Side chains at the interface of a minibinder and an Acinetobacter protein

Our target is a spore coat protein U domain-containing protein from Acinetobacter, with this sequence: MKKLITAMLLSIALTPTTYGAPTPFKINQKTGFITYGSCHMESCSWAKSVSTTIIQNTPNQAILDVKILGGNSPDVSNAAKKISWAKKPHKITLTCSYQHPSISIGGQLDVLPLNSFGVPRVLESSANLYFAYCHSFNGDISDGIKKFGYNVQPE

We start from a minibinder of 78 residues: VNAALRALPEADQQELLRRVRRAARRSPRRERRREVRRILNRFFGAEPGGFGPAPYDASPEDRRSLQRYLERVFDEAQ

The two are predicted to dock like this:
């Protein structure tokens, strides 16, 4: 009798939600590509890829060690020479996952709430990095969420 | 209520509070001040290496006031 509830939960886990398998990750390991971060009050952030190392790559999750150069510009244009690049690259860790998409910067882990309501502005740059590296996608965050079927609620 | 918190977009206000409550569930009360400071630096500090905006300014007074407010939120969540 109580085991029917357990069997019913297992049946739900085997239903079309698992059959609608998500798009495989398209990890971008190219160097030198530029990712838009975010803009606030005429200060726009950018990332230039230096190196991307795959630490783990399973069907459900990939873990990337990424080195980037951070950059700033006064406007959204990424035309050459408008971006002032930092001298030293820094390391970030990206977890490519449909269940727990996340980024670690300076040892602080942030799970990205990729959902139809959008991400908080403080996480906009992180979400752009996530899509650029995990999916090779440079479109708007809302379009990426819809295209890849993310539905991650804030934790 | 706290003026520096209310200056954030509503989604960012919710994210800040959620991070504080999550930290309260994962960390002992002795870590409270450091955990809240680390969370606040994410919102009001520049990212290392110039990546990511420093989207929000707060005076030292507003920053201290917000720190104390979020420490109370931390305590309430334990």
């Amino acid at each position: 009798m109580k085991k029917l509830i357990t069997a019913m939960l297992l049946s739900i886990a085997l239903t079309p939600t698992t059959y609608g398998a998500p798009t495989p990750f398209k990890i971008n390991q190219k160097t030198g590509f530029i990712t838009y971060g975010s803009c606030h009050m005429e200060s726009c952030s950018w990332a230039k890829s230096v190196s991307t190392t795959i630490i783990q790559n399973t069907p459900n999750q990939a873990i990337l060690d990424v080195k980037i150069l951070g950059g700033n510009s006064p406007d959204v244009s990424n035309a050459a020479k408008k971006i002032s690049w930092a001298k030293k690259p820094h390391k970030i860790t990206l977890t490519c996952s449909y269940q727990h998409p996340s980024i670690s910067i300076g040892g602080q882990l942030d799970v990205l709430p990729l959902n139809s309501f959008g991400v908080p502005r403080v996480l906009e740059s992180s979400a752009n990095l996530y899509f650029a590296y995990c999916h090779s996608f440079n479109g708007d965050i809302s379009d990426g969420i819809k295209k890849f079927g993310y539905n991650v609620q804030p934790e | 209520v706290n003026a520096a918190l209310r200056a954030l977009p509503e989604a960012d206000q919710q994210e800040l509070l959620r991070r504080v409550r999550r930290a309260a569930r994962r960390s002992p009360r002795r870590e409270r001040r450091r955990e809240v400071r680390r969370i606040l630096n994410r919102f009001f500090g520049a990212e290392p290496g110039g990546f990511g905006p420093a989207p929000y300014d707060a005076s030292p007074e507003d920053r201290r006031s917000l720190q104390r407010y979020l420490e109370r939120v931390f305590d309430e969540a334990q």

The site on the target includes a loop bearing Pro120, Arg121 and Val122, the acidic residues Asp110 and Glu155, and a largely nonpolar patch around Trp46, Ile68 and Leu129. The binder faces it with its second and third helices and a loop. Every structure and outcome here is a computer's prediction, and none is a laboratory measurement. Each step makes one mutation in the binder and compares it with the parent sequence, the best design so far.

We begin with glutamine in place of Asp12. If the binder takes this mutation, the complex is predicted to form far less readily. The aspartate, in the second helix, rests against the target's Pro120, Arg121 and Val122 and hydrogen bonds to the backbone of Arg121 and Val122. With glutamine, the binder cannot be placed reliably. A short, negatively charged side chain suits backbone NH groups, and a longer, neutral amide is probably a poor substitute. We keep the aspartate.

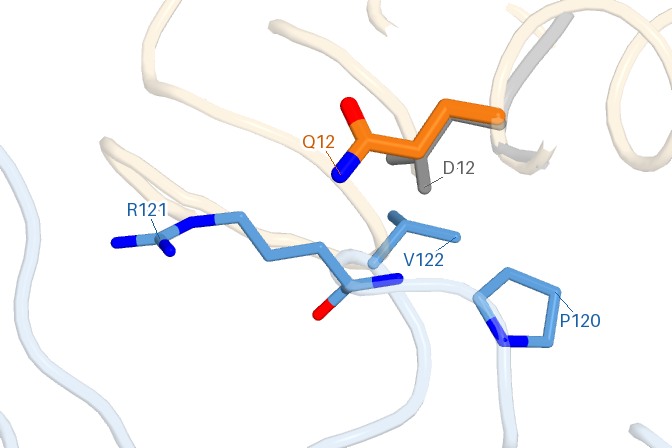
Glutamine in place of Asp12, laid onto the parent's pose by target Pro120, Arg121 and Val122, with the old side chain gray, the new one orange and the target's residues blue. In every panel, a dashed line is a polar contact in that particular model; the description keeps to bonds found in a majority of the models.

For the variant with glutamine in place of Phe51, predicted affinity falls. From the binder's loop, the phenylalanine ring lies against the target's Gly37, Trp46, Ala47, Ile68, Ser125 and Leu129. The variant has no dependable bound arrangement. A polar amide is costly to take out of water, and it likely cannot cover this greasy patch as a ring does. The parent sequence stands.

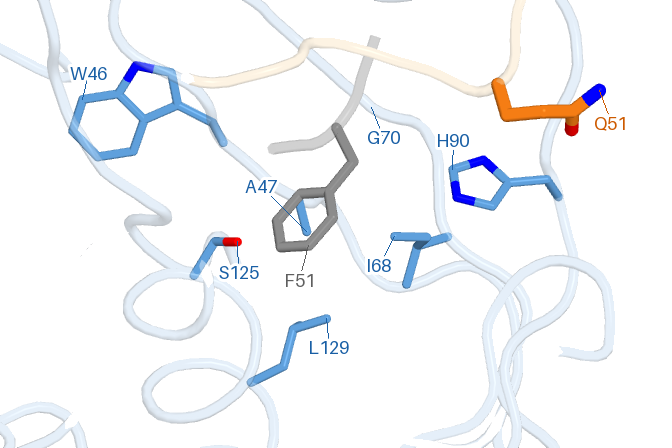
Glutamine in place of Phe51, laid onto the parent's pose among target residues including Trp46, Ile68 and Leu129.

Now the binder gets asparagine in place of Arg38, and what follows is impaired binding in the prediction. This arginine, in the third helix, only grazes the target's Gln108, yet with asparagine the binder's position becomes uncertain. So light a contact does not explain the loss. Arg38 stays.

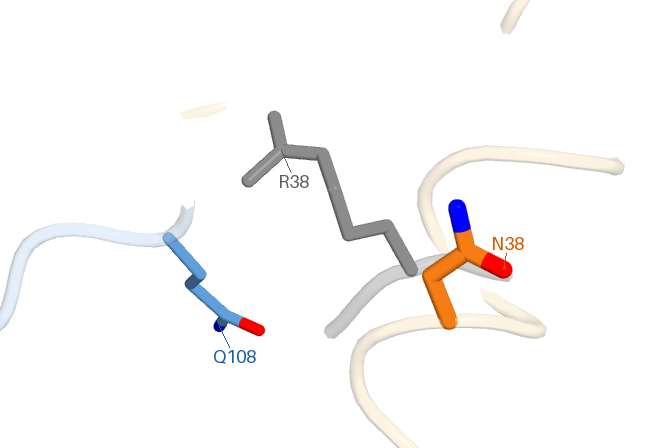
Asparagine in place of Arg38, beside target Gln108.

Let's look at lysine in place of Asp12. The prediction is that it greatly reduces binding. Where aspartate accepts hydrogen bonds from the target's backbone at Arg121 and Val122, the lysine side chain can only donate them, and no convincing complex emerges. Its reversed charge and extra length may both count against it, and we set it aside.

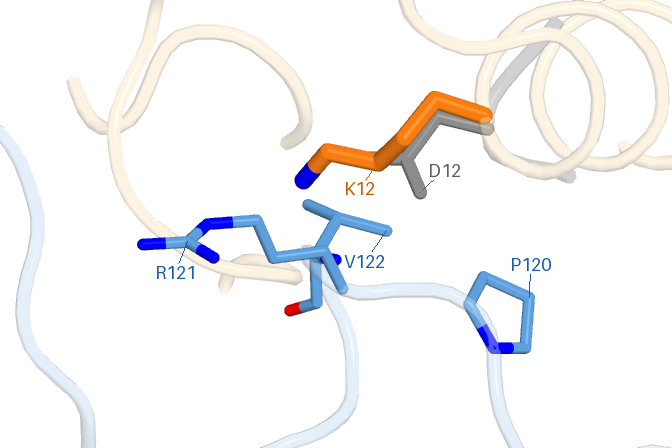
Lysine in place of Asp12, overlaid on the parent's pose with target Pro120, Arg121 and Val122.

Methionine in place of Phe43 comes out below the parent sequence in computed binding. The phenylalanine, in the third helix, presses against the target's Val122, while the methionine variant has no settled placement. Both side chains are hydrophobic, so the ring's shape or rigidity may matter, either against the valine or within the binder. We retain the ring.

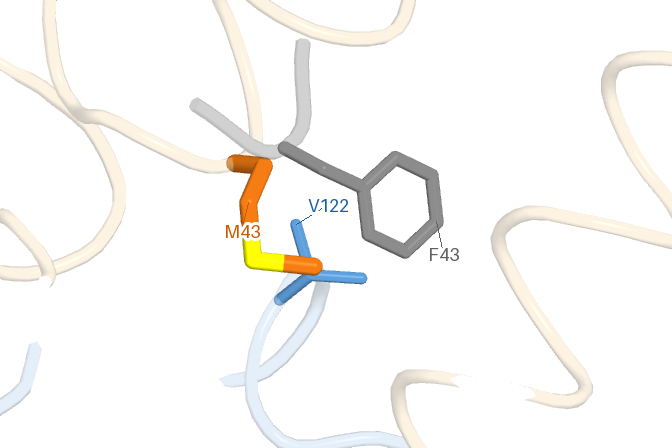
Methionine in place of Phe43, next to target Val122.

If we put glutamate in place of Arg22, the complex is expected to form less readily. The arginine reaches from the second helix to make a salt bridge with the target's Glu155. The variant gives no trustworthy structure, but it would bring two negative charges together, so repulsion is a reasonable inference. The parent is unchanged.

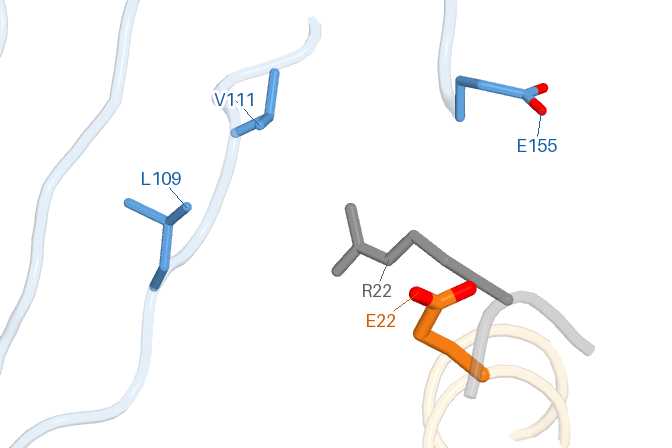
Glutamate in place of Arg22, with target Leu109, Val111 and Glu155.

With glutamine in place of Pro53, modelled affinity stays about level. This loop proline brushes the target's Ser38, Ser45 and Ser125, and glutamine touches the target's Ser43 and Asn72 just as lightly. Elsewhere, the binder's Arg42 gains a hydrogen bond to the backbone of target Val122, with no clear net benefit. Trading one marginal contact for another seems to matter little, and the proline remains.

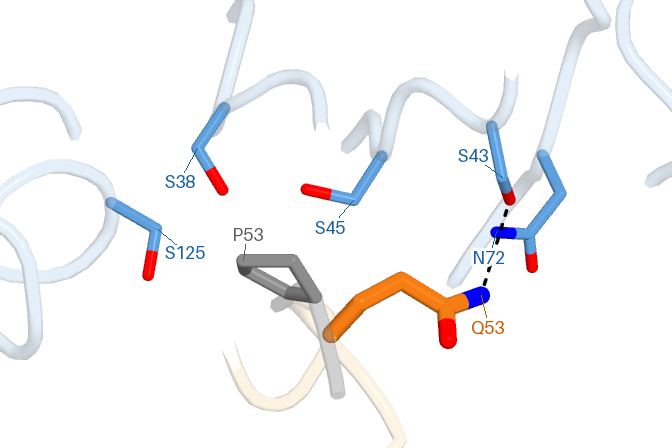
Glutamine in place of Pro53, with target Ser38, Ser43, Ser45, Asn72 and Ser125.

The next mutation is valine in place of Asp12, and the predicted result is weaker binding. Valine's side chain cannot make the aspartate's hydrogen bonds to the target loop, and again the binder's placement is in doubt. The penalty is smaller than with glutamine or lysine, perhaps because a compact residue fits more easily beside the target's Pro120 and Val122. We still keep aspartate.

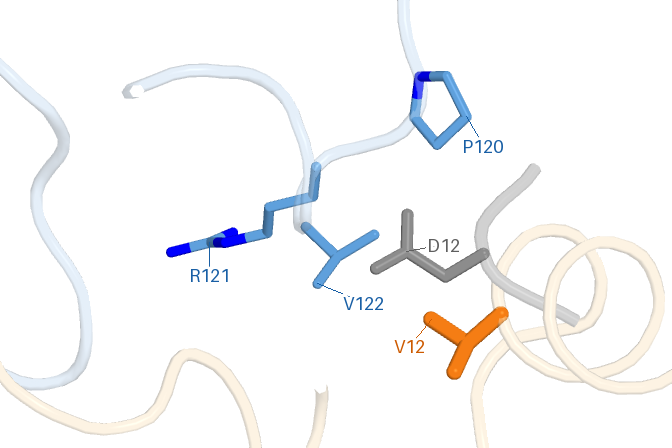
Valine in place of Asp12, near target Pro120, Arg121 and Val122.

Consider asparagine in place of Gly52. The prediction here is enhanced binding. The glycine, in the binder's loop, makes a backbone hydrogen bond to the target's Ser45, whereas asparagine bonds to the target's Ser125. Ser45 now takes a backbone hydrogen bond from the binder's Phe51 and has the binder's Pro53 against it. The binder's Pro55 also settles onto target Arg121, although its Arg42 loses a hydrogen bond to target Ser126. The gain may come from both the new polar contact and a better seated loop. This variant becomes the parent sequence.

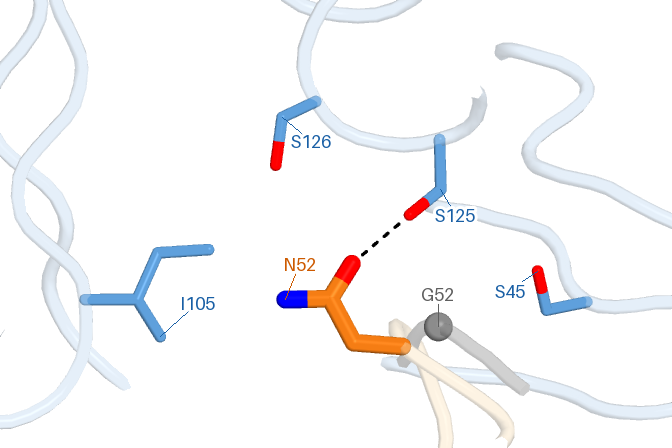
Asparagine in place of Gly52, with target Ser45, Ile105, Ser125 and Ser126.

Histidine in place of Arg22 sits about level with this new parent in predicted binding. The salt bridge to the target's Glu155 goes, histidine finds no lasting partner, and the binder's Arg38 loses a hydrogen bond that it makes to target Gln108 in the parent. The bridge therefore looks dispensable here. Glutamate's earlier penalty may have come from its charge, though that step had a different parent. We carry on with arginine.

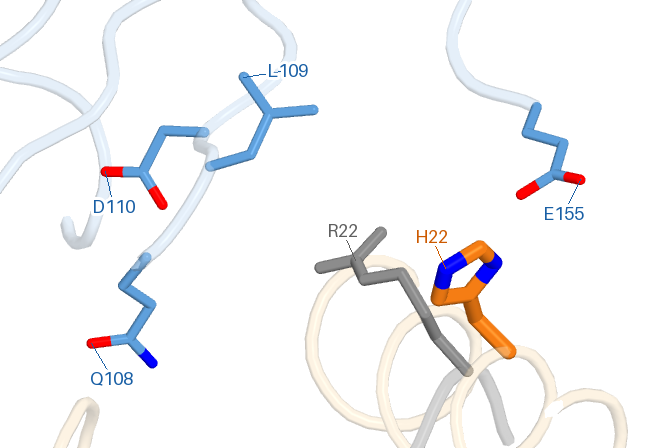
Histidine in place of Arg22, with target Gln108, Leu109, Asp110 and Glu155.

If the binder has alanine in place of Pro55, the modelled complex forms far less readily. This loop proline lies against the target's Arg121 and Val122 and makes a backbone hydrogen bond to the target's His40. With alanine, no reliable arrangement appears. Proline's ring both supplies a packing surface and restricts the backbone, and losing either could unsettle the loop. Pro55 is kept.

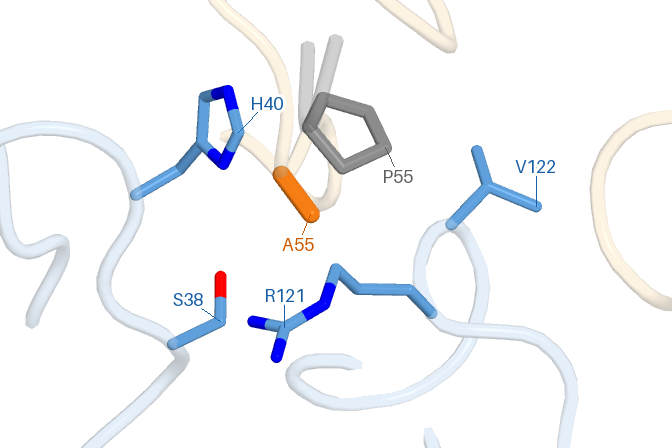
Alanine in place of Pro55, with target Ser38, His40, Arg121 and Val122.

For proline in place of Phe51, expected affinity drops steeply. The phenylalanine now both covers the target's nonpolar patch and bonds through its backbone to target Ser45, and without it the binder has no clear position. Proline is much smaller, has no backbone NH and constrains the chain, so it could disturb packing and hydrogen bonding together. We discard it.

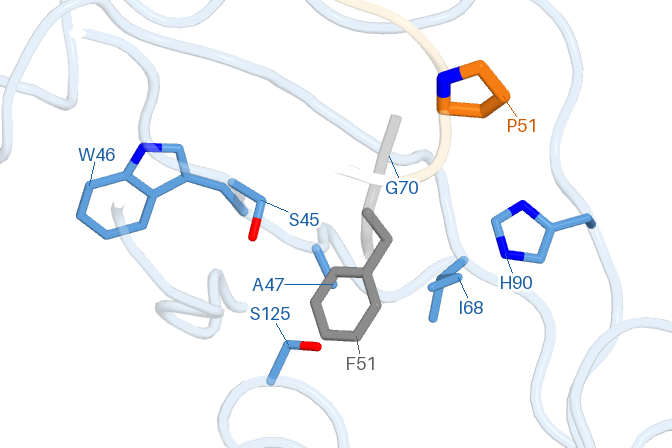
Proline in place of Phe51, laid onto the parent's pose near target Ser45, Trp46, Ala47 and Ile68.

We return to glutamine in place of Phe51, now with Asn52 beside it, and what follows is a large predicted impairment. The ring's contacts around the target's Trp46, Ile68 and Leu129 again give way to an uncertain complex. Glutamine has lost ground in both parents, which strengthens the inference that this patch prefers a large hydrophobic partner. Phenylalanine stays.

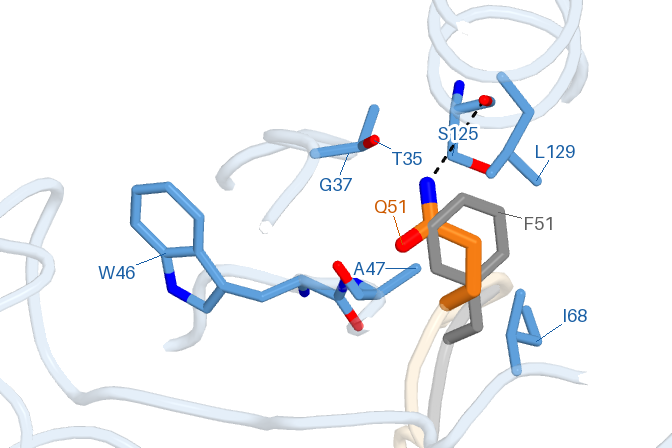
Glutamine in place of Phe51, with target residues including Gly37, Trp46, Ile68 and Leu129.

Now take leucine in place of Ala11. It is predicted to enhance binding greatly. Alanine, in the second helix, contacts the target's Pro120, and leucine keeps that contact while reaching the target's Gly118. Meanwhile the binder's Asn52 comes to rest against target Ile105, and its Pro55 loses the backbone hydrogen bond to target His40. The larger nonpolar side chain plausibly buries more of the target loop, right next to the binder's Asp12. The parent sequence now carries both Leu11 and Asn52.

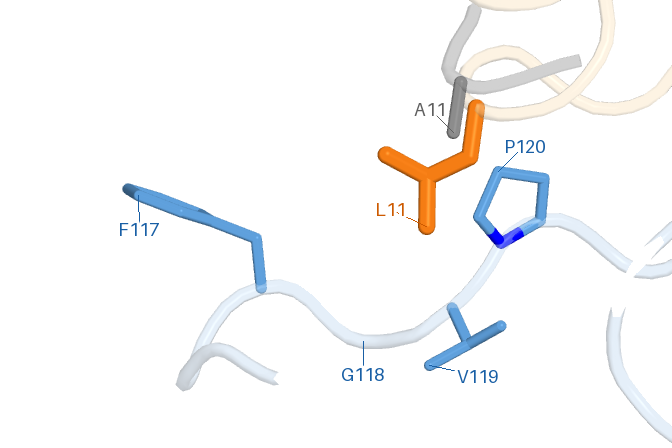
Leucine in place of Ala11, alongside target Phe117, Gly118, Val119 and Pro120.

Arginine in place of Pro55 ranks below that parent in computed binding. Proline's packing against the target's Arg121 and Val122 is exchanged for a backbone hydrogen bond to target His40. The binder's Arg42 gains a salt bridge with target Asp110, but its Asn52 leaves target Ile105 and its Tyr56 leaves target Arg121. The polar gains apparently do not repay the packing lost along the loop, so we hold on to proline.

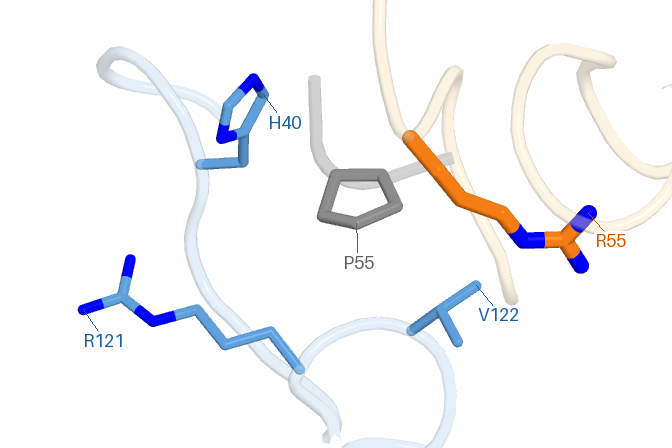
Arginine in place of Pro55, with target His40, Arg121 and Val122.

If we put serine in place of Gly50, the complex is predicted to form about as readily as before. This loop glycine skims the target's Ser45, Gly70, Gly71 and Asn72, and serine makes similarly faint contact with the target's Ser45 and His90. There seems to be room for a small side chain but little for it to do, and the parent sequence stands.

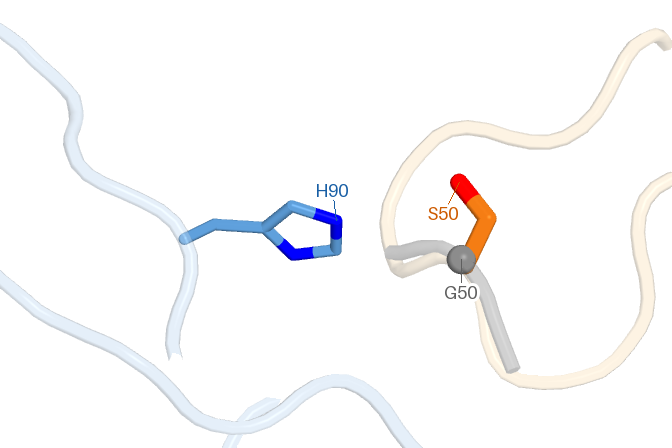
Serine in place of Gly50, near target His90.

The best design overall has leucine in place of Ala11 and asparagine in place of Gly52. It is predicted to bind far better than the starting design, with a confidently modelled interface, and this is its sequence: VNAALRALPELDQQELLRRVRRAARRSPRRERRREVRRILNRFFGAEPGGFNPAPYDASPEDRRSLQRYLERVFDEAQ

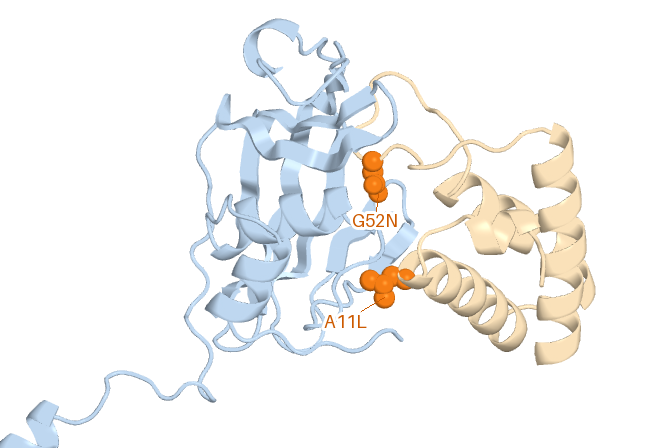
The whole final complex, with the target pale blue, the binder pale orange and the changed side chains, Leu11 and Asn52, as orange spheres.

So what does this target want from a binder? At the target loop from Gly118 to Val122, the predictions favor a sizeable nonpolar side chain at binder position 11 and a short, acidic hydrogen bond acceptor at 12, with the rings of the binder's Phe43 and Pro55 packing nearby. On the patch around target Trp46, they favor an aromatic ring at binder position 51, followed by an asparagine at 52 that reaches target Ser125. They also prefer arginine to asparagine at binder position 38, for reasons the contacts leave unclear.

The binder tolerates serine at 50, glutamine at 53 and histidine at 22, with no predicted gain. The predictions argue against an acid at 22 facing target Glu155 and against methionine at 43, and most strongly against giving up the binder's Asp12, Phe51 or Pro55.